Changing a helical minibinder against pyridoxal phosphate homeostasis protein

The starting design is a 75-residue minibinder that lays two helices across a helical face of its target, pyridoxal phosphate homeostasis protein. All structures and binding effects here are computed, and would need experiments to confirm them.

Target sequence: MTLEQILEKTKNVRLVAASKYVDASIIEKLFDQGIVEFGENQVQALAQKKENLDEKKLDIKWHFIGTLQSNKINLLIKQKPILWHSCNGIKIAKAMDKRLDYKLNTLLEINSANENSKSGLDPNQAVEEYLQIQEECSNLNLCGVMSIGSHSQDKENIIKSFETTFKIYEILQKHGAKICSMGMSNDFEIAIKCGSNLVRLGSILFKNLK

Starting design: SRSRSRERERRRRRKEILDDILELLKRIREESKKSSSSSSSSSSDSFNSLYFNILLPLLKFLERLEERRQKEERQ

Co-folded model of the target and the binder:
């Protein structure tokens, strides 16, 4: 799939380039082609890439899309990402909230496939936890949900996982949810059909850039 | 006053949560209609409904908000 085909298929949703396996030179090439939102899985990698690309005056919109360790919170806050996708409960929300001196756009991460190896909240607790975080964490701007989806190769399980995320998103829309972040290189077209409005694309974007 | 502003915000919050509960009950009813018309073996699935499973934690959250309000009135 070419970059032009990817951009056509994602023209009505936000596209975030998942840049964890590429260096700043590849990020620069995608930026020159109009992709301005990039997501990192590791806080140190975000910080290093942001420092490099800021020197080049590239106005990149940084997302954090990976698991956040408590000892990396201050470093992440310093980077001022435009969106934190991976808030997976009240504990990490409070730890982030008490260190913030600005409002951080935040998504609640949901384990929509009920896979023990995946991070994210139990779907059954997601609505209540979202409301509790809103009540208690004034520096977090809860604006939606995120899920990674099923690890299964079965299309029915992938659809069920995304439908679970979207059902929770629909309930939360009256509570400020505007982003439903789901879909990656192998399943983003399914995720869009299931109601995603933000996709996180990595390998599919980079394989024709060199 | 600040006391009246906090009471209006609590009332709005409670109304929003009650609207969520009504929407969940509507979606549970719609799932029940689909199950009864399709004759599938989904009776265990109706008890494992996402909407039903969200309902109980949400009622619990309402209870916590009411307890906080009562504590504030005693002070």
């Amino acid at each position: 799939m070419t970059l032009e085909q990817i951009l056509e298929k994602t023209k009505n949703v936000r596209l975030v380039a998942a840049s964890k396996y590429v260096d700043a030179s590849i990020i620069e090439k995608l930026f020159d082609q109009g992709i301005v939102e990039f997501g990192e899985n590791q806080v140190q990698a975000l910080a290093q890439k942001k420092e490099n690309l800021d020197e080049k005056k590239l106005d990149i919109k940084w997302h954090f899309i990976g698991t956040l360790q408590s000892n990396k919170i201050n470093l992440l806050i310093k980077q001022k990402p435009i969106l934190w996708h991976s808030c997976n409960g009240i504990k990490i929300a409070k730890a982030m909230d008490k260190r913030l001196d600005y409002k951080l756009n935040t998504l609640l991460e949901i384990n929509s496939a009920n896979e023990n190896s995946k991070s994210g909240l139990d779907p059954n607790q997601a609505v209540e936890e979202y409301l509790q975080i809103q009540e208690e964490c004034s520096n977090l701007n809860l604006c939606g949900v995120m899920s990674i989806g099923s690890h299964s190769q079965d299309k029915e399980n992938i659809i069920k996982s995304f439908e679970t995320t979207f059902k929770i998103y629909e309930i939360l829309q009256k509570h400020g949810a505007k982003i439903c972040s789901m879909g990656m290189s192998n399943d983003f077209e399914i995720a869009i059909k299931c109601g995603s409005n933000l996709v996180r694309l990595g390998s599919i974007l980079f394989k024709n850039l060199k | 006053s600040r006391s009246r502003s906090r009471e209006r915000e609590r009332r709005r919050r409670r109304k929003e949560i009650l609207d969520d509960i009504l929407e969940l009950l509507k979606r549970i009813r719609e799932e029940s209609k689909k199950s009864s018309s399709s004759s599938s073996s989904s009776s265990s699935d109706s008890f494992n409904s996402l909407y039903f499973n969200i309902l109980l934690p949400l009622l619990k959250f309402l209870e916590r908000l009411e307890e906080r309000r009562q504590k504030e009135e005693r002070q």

Residues numbered above 100 below are the target's, and the rest are the binder's. In the middle of the interface, L24 and Y51 rest against I171, and I54 against V127. Salt bridges surround them: D20 with K174, R27 with E170, R64 with E128, and both R13 and R68 with E135. Each step changes the working design, meaning the best so far.

1. Could you say whether R27Q, L50W, I54F and R64G together favour binding? No, they are predicted to be highly unfavourable. The changes remove the arginines paired with E170 and E128, and enlarge the side chains facing P123 and V127. Lost attraction and crowding may both matter, but the variant cannot be placed reliably.

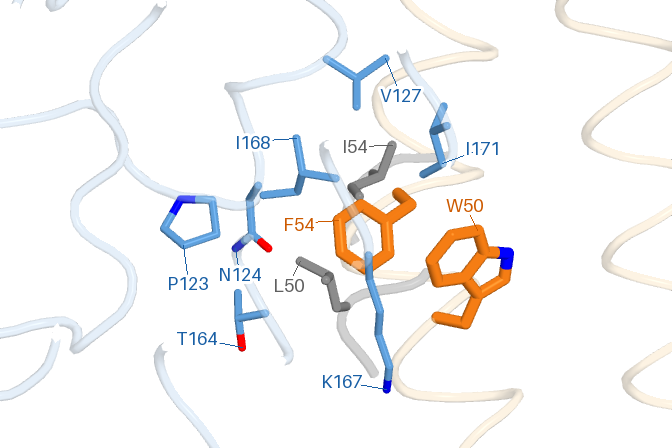
I54F and L50W near P123, V127 and T164, with old side chains gray, new ones orange and target residues blue. Here and below, any dashes link polar atoms that lie close in one sampled model; the discussion ignores those that don't recur across predictions.

2. Is R13I with F61K expected to enhance or reduce affinity? It is expected to reduce it sharply, leaving the binding position uncertain. Isoleucine cannot reproduce R13's bonds to Q134, E135 and the L131 backbone, while lysine replaces a ring lying against E128, L131 and Q132.

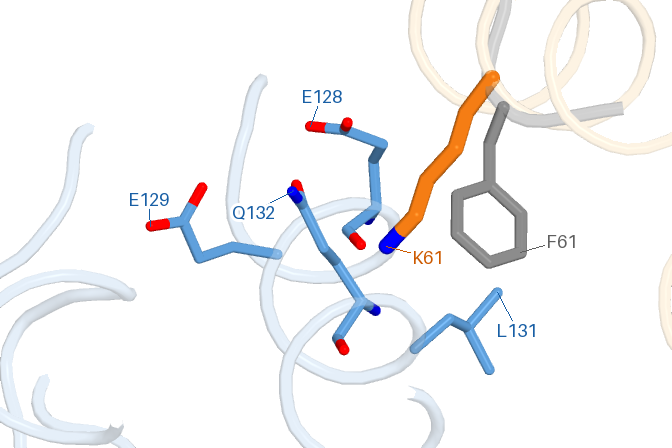
F61K, overlaid on the earlier pose, near E128, L131 and Q132.

3. Is the variant with D20T and F61Y predicted to be the better binder? No, it is predicted to be far worse. Threonine lacks the charge that pairs D20 with K174, and tyrosine adds a hydroxyl near L131. With no dependable placement, the contacts cannot explain so large a drop.

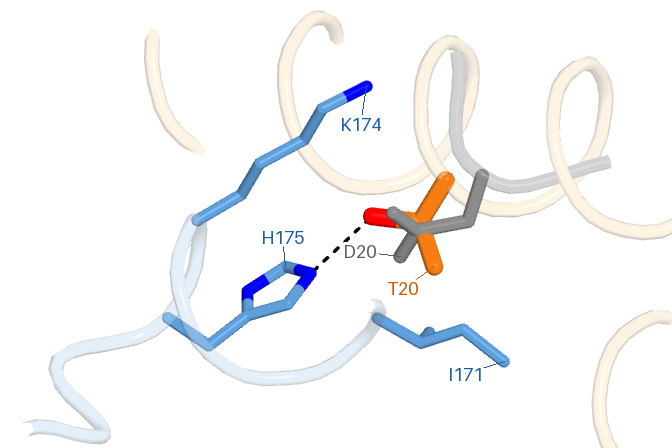
D20T beside I171, K174 and H175.

4. What are D20Y and R68Y likely to do to binding? The prediction is that they greatly diminish it. Bulky neutral rings replace the salt-bridge partners of K174 and E135. They may fit this charged rim poorly, though their new contacts are unresolved.

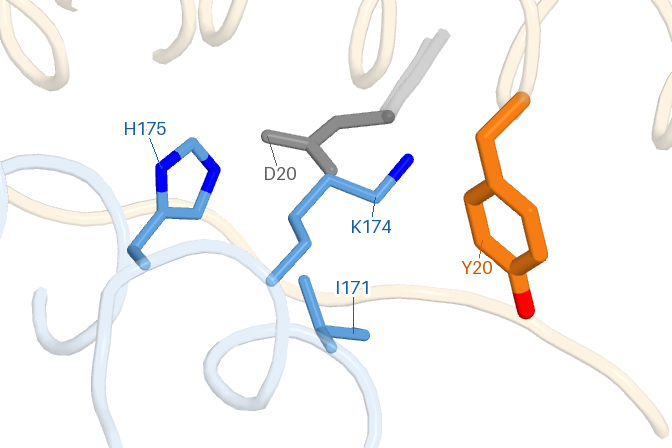
D20Y, overlaid on the earlier pose, near I171, K174 and H175.

5. How do I54F and P57F affect the thermodynamic favourability of binding? It is computed to go down steeply. I54 originally meets V127, and P57 meets Q125 and E128. Two large rings may overfill this stretch, but no trustworthy arrangement emerges to confirm that. The starting design remains the working design.

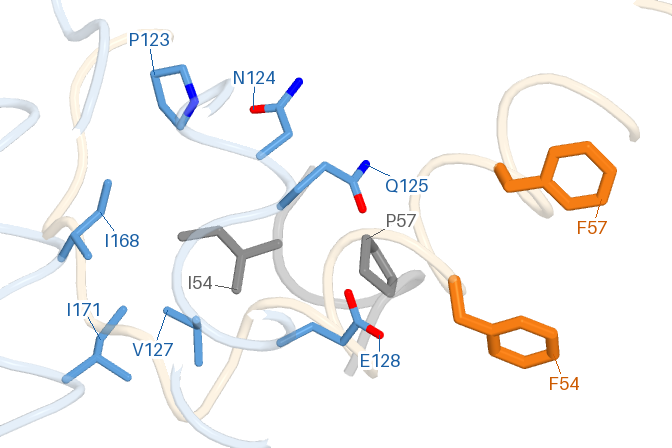
I54F and P57F, overlaid on the earlier pose, near Q125, V127 and E128.

6. Are E31Q and P57A favourable changes for binding? Yes, the pair is predicted to be favourable and enters the working design. Q31 gives up a faint contact with K167, and A57 keeps E128 but leaves Q125. F47 settles against E163, T164 and K167, taking the last two over from L50. Replacing proline plausibly lets the second helix form more regularly, though neither change is tested alone.

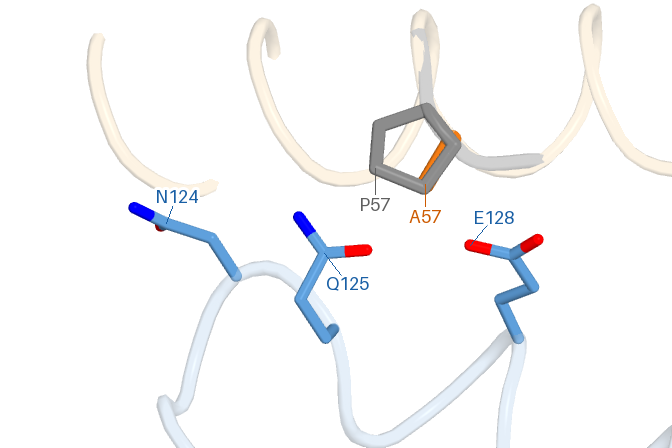
P57A beside N124, Q125 and E128.

7. Should R13E with L58F raise or lower affinity? It is expected to lower it. F58 reaches beyond V127 to L131, I171 and H175, but position 13 loses its hydrogen bond to Q134, and F61 leaves E128 and Q132. Those losses, or a negative charge near E135, may outweigh the added packing.

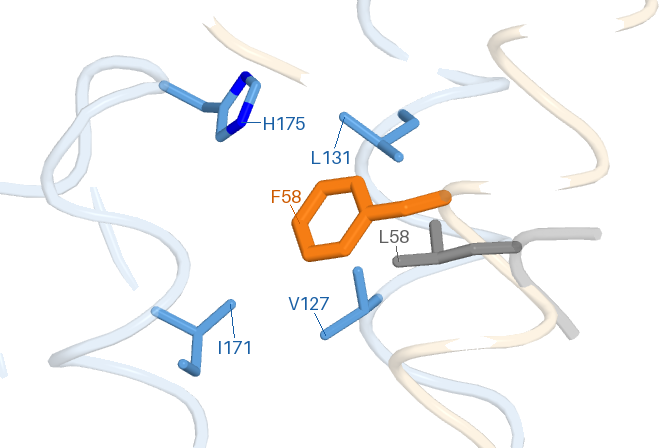
L58F among V127, L131, I171 and H175.

8. Do F47L and A57I make a better binder? No, it is predicted to be comparable, and neither is kept. The smaller L47 retains K167 but loses E163 and T164, while I57 adds N124 and Q125 to its E128 contact. Gains and losses may roughly cancel.

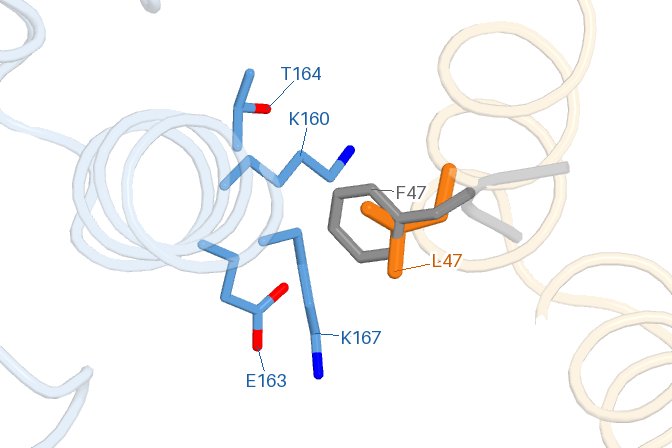
F47L beside E163, T164 and K167.

9. What is the likely effect of E23D with F61Y? It is predicted to enhance binding, and both changes are carried forward. D23 brushes K174, where E23 has no lasting contact, and Y61 keeps E128 and Q132 but leaves L131. R13 also replaces R68 as a salt-bridge partner of E135. Tyrosine may suit its polar neighbours, although step 3 suggests that the accompanying changes matter.

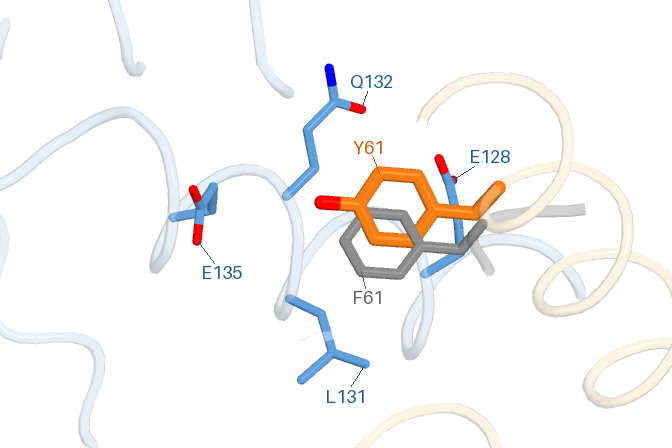
F61Y beside E128, L131 and Q132.

10. What happens to the favourability of binding with R13K and L58M? It is computed to go down. M58 adds L131 to the V127 and E128 contacts that leucine makes, but K13 only grazes E135, losing arginine's salt bridge. As in step 7, wider contact at position 58 comes without an overall gain.

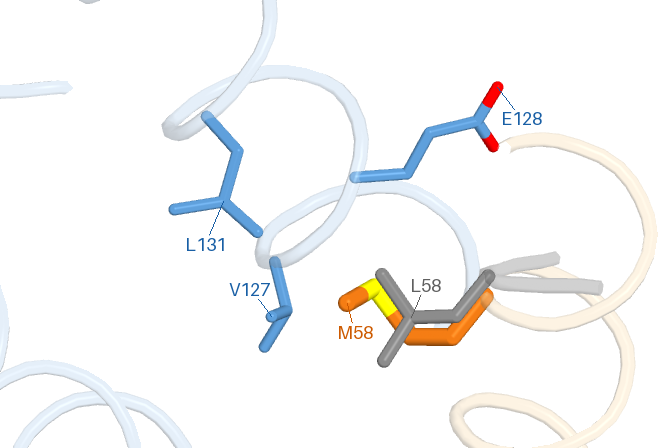
L58M beside V127, E128 and L131.

11. Would R13Y, D20L, F47Y and N53H favour binding? They are predicted to be neutral together, so the working design stands. Salt bridges to E135 and K174 disappear, but Y13 hydrogen-bonds to the L131 backbone and L20 nestles against V127, I171 and H175. Y47 gains a hydrogen bond to E163, and H53 keeps N124. The new contacts appear to compensate for the lost charge pairs.

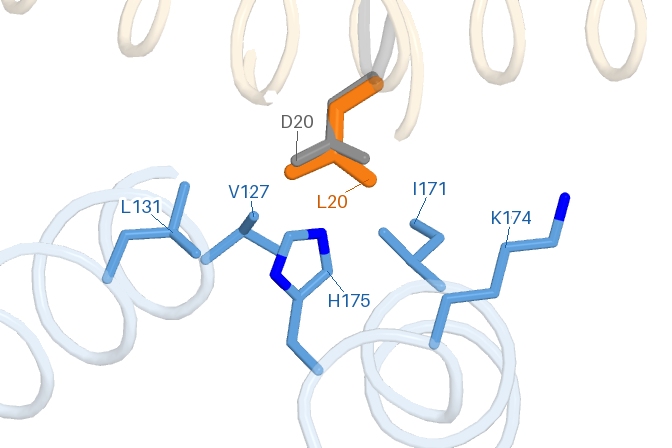
D20L among V127, I171, K174 and H175.

12. Are D20T, S43R, S46R and R68K expected to enhance or reduce affinity? They are expected to enhance it, and all join the working design. Both new arginines form salt bridges with E163, where the serines have no steady partner. T20 keeps the hydrogen bond to H175 without the bridge to K174, and K68 releases E136, which R13 picks up. Pairing with E163 plausibly drives the gain, though it is not isolated.

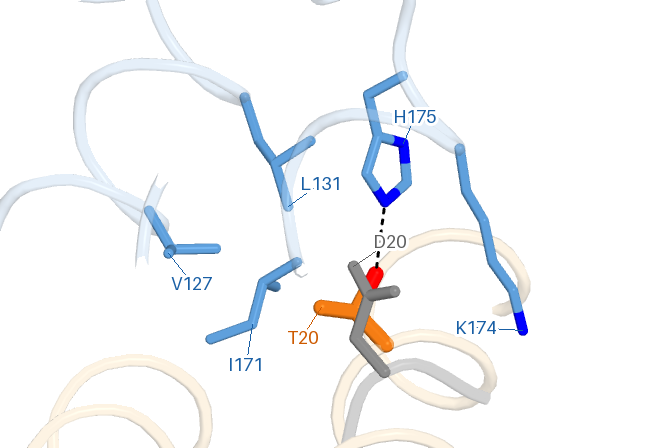
D20T near I171, K174 and H175.

13. Is the R13E, E16M, L24F and R43Q variant the better binder? No, it is predicted to be much worse. E13 faces the acidic E135 and E136, turning attraction into probable repulsion, and Q43 loses the bridge to E163. M16 trades a hydrogen bond with H175 for contact with L131, while F24 still meets I171. Poorer charge matching is a likely contributor.

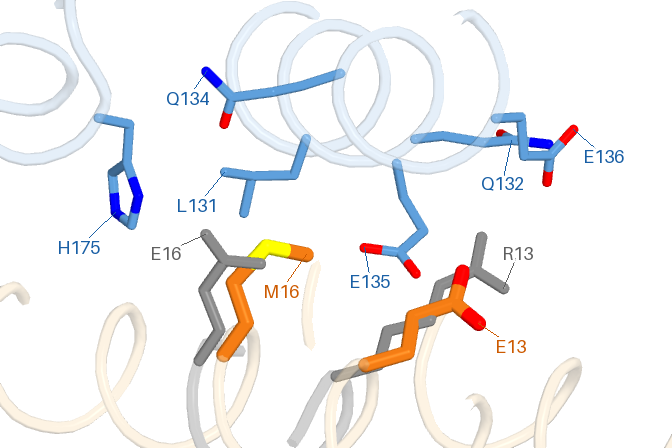
E16M and R13E near L131, E135, E136 and H175.

14. What are R13K and Y51F likely to do to binding? Essentially nothing is predicted to change, and they are not kept. K13 exchanges the E136 bridge for a hydrogen bond to the L131 backbone. F51 covers K167 and I171 as tyrosine does, suggesting that the ring matters more than the hydroxyl.

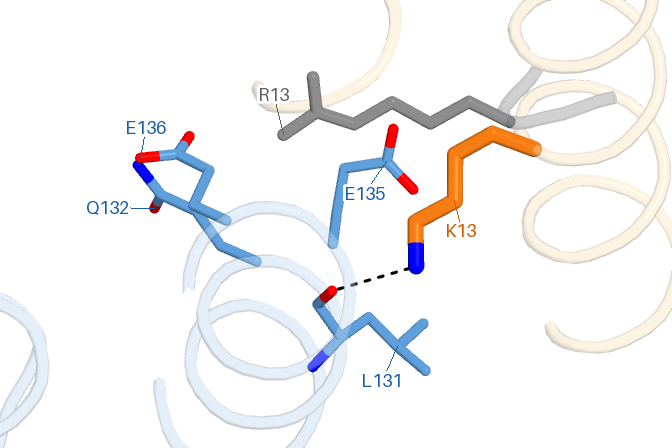
R13K beside L131, E135 and E136.

15. How does the favourability of binding respond to R43H and F47K? It is modelled to fall. Neither new residue holds on to the target, so R43's bridge to E163 and F47's contacts with E163 and K167 vanish. A positive charge at position 47 seems a poor substitute for a broad ring.

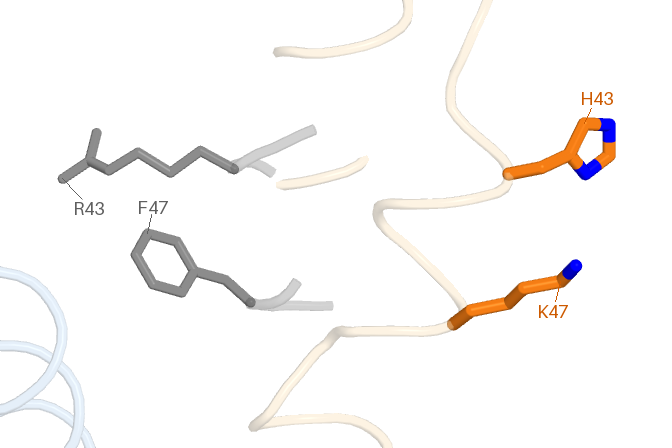
F47K and R43H, with the old binder overlaid on the new pose and no target residue near enough to draw.

16. Is R46Q with L50I favourable for binding? No, it is predicted to be unfavourable. I50 keeps P123 and T164 and adds N124, but Q46 loses both K160 and E163. R43 and F47 also let go of E163, hinting that R46 supports this patch despite sitting near the positive K160.

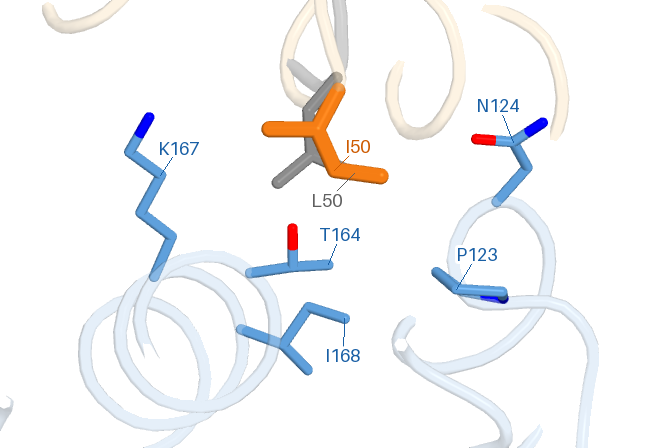
L50I beside P123, N124 and T164.

17. Would R12K and E16K strengthen or weaken affinity? They are expected to do neither, leaving the working design unchanged. K12 loses the bridge to E135. K16 removes a negative charge near E135, touches L131 and hydrogen-bonds to Q134 instead of H175, which may offset that loss.

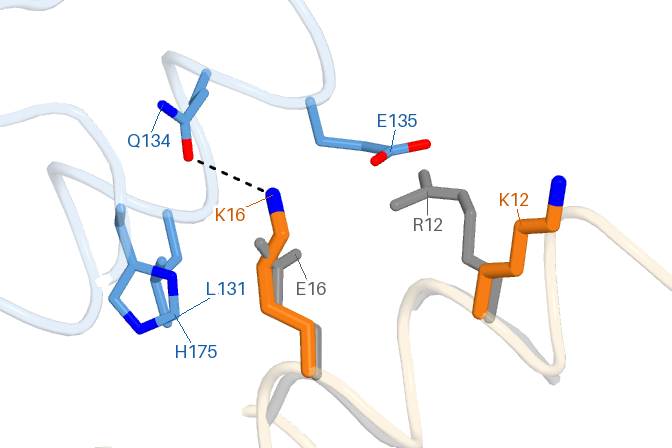
E16K and R12K near L131, Q134, E135 and H175.

18. Is the variant with F47L and Y51L predicted to bind better? No, it is predicted to bind far worse, and its position becomes uncertain. Leucines replace the rings covering E163, K167 and I171. Since F47L is tolerated in step 8, in a different setting, suspicion falls on losing the ring at 51, or both rings together.

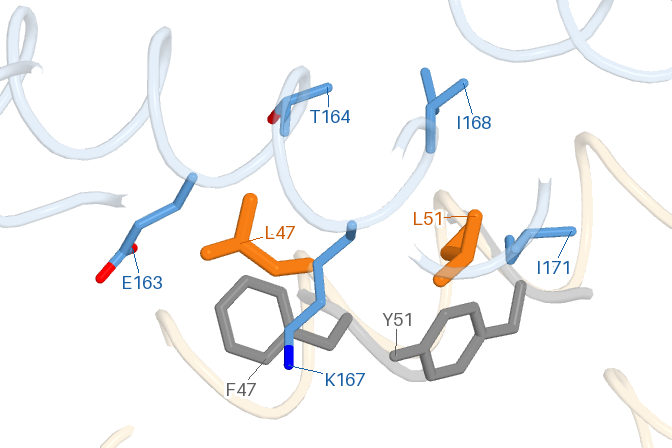
F47L and Y51L, overlaid on the earlier pose, near E163, K167 and I171.

The best design overall comes from step 12 and carries D20T, E23D, E31Q, S43R, S46R, P57A, F61Y and R68K. It is predicted to bind far better than the start, with a confidently modelled interface.

Final design: SRSRSRERERRRRRKEILDTILDLLKRIREQSKKSSSSSSSSRSDRFNSLYFNILLALLKYLERLEEKRQKEERQ

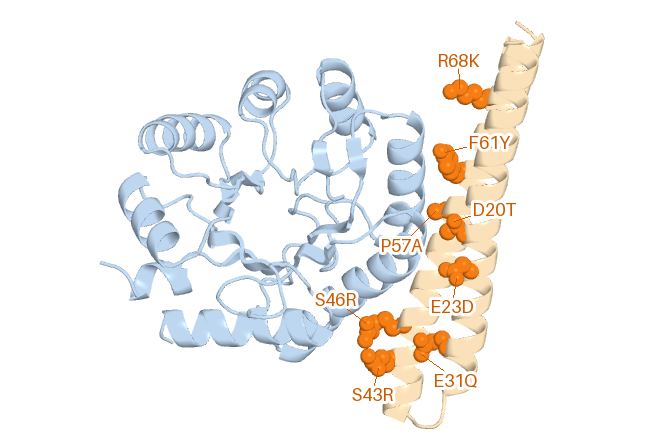
The final complex, with the target pale blue, the binder pale orange and side chains that differ from the start as orange spheres.

What does this target want from a binder? The predictions favour a hydrophobic centre, with L24, L50, I54 and L58 against I171, P123 and V127, and aromatic rings at 47, 51 and 61. Around it they favour positive side chains facing the target's glutamates: R43 and R46 at E163, R12 and R13 at E135 and E136, and R64 at E128. Alanine appears preferable to proline at 57, and position 20 can meet H175 without being charged.

The predictions argue against glutamate at 13, against stripping the rings from both 47 and 51, and against giving up the arginines at E163. Variants with phenylalanine at 54, or with phenylalanine or methionine at 58, also fare poorly. Because every change is tested alongside others, these preferences for single positions remain inferences.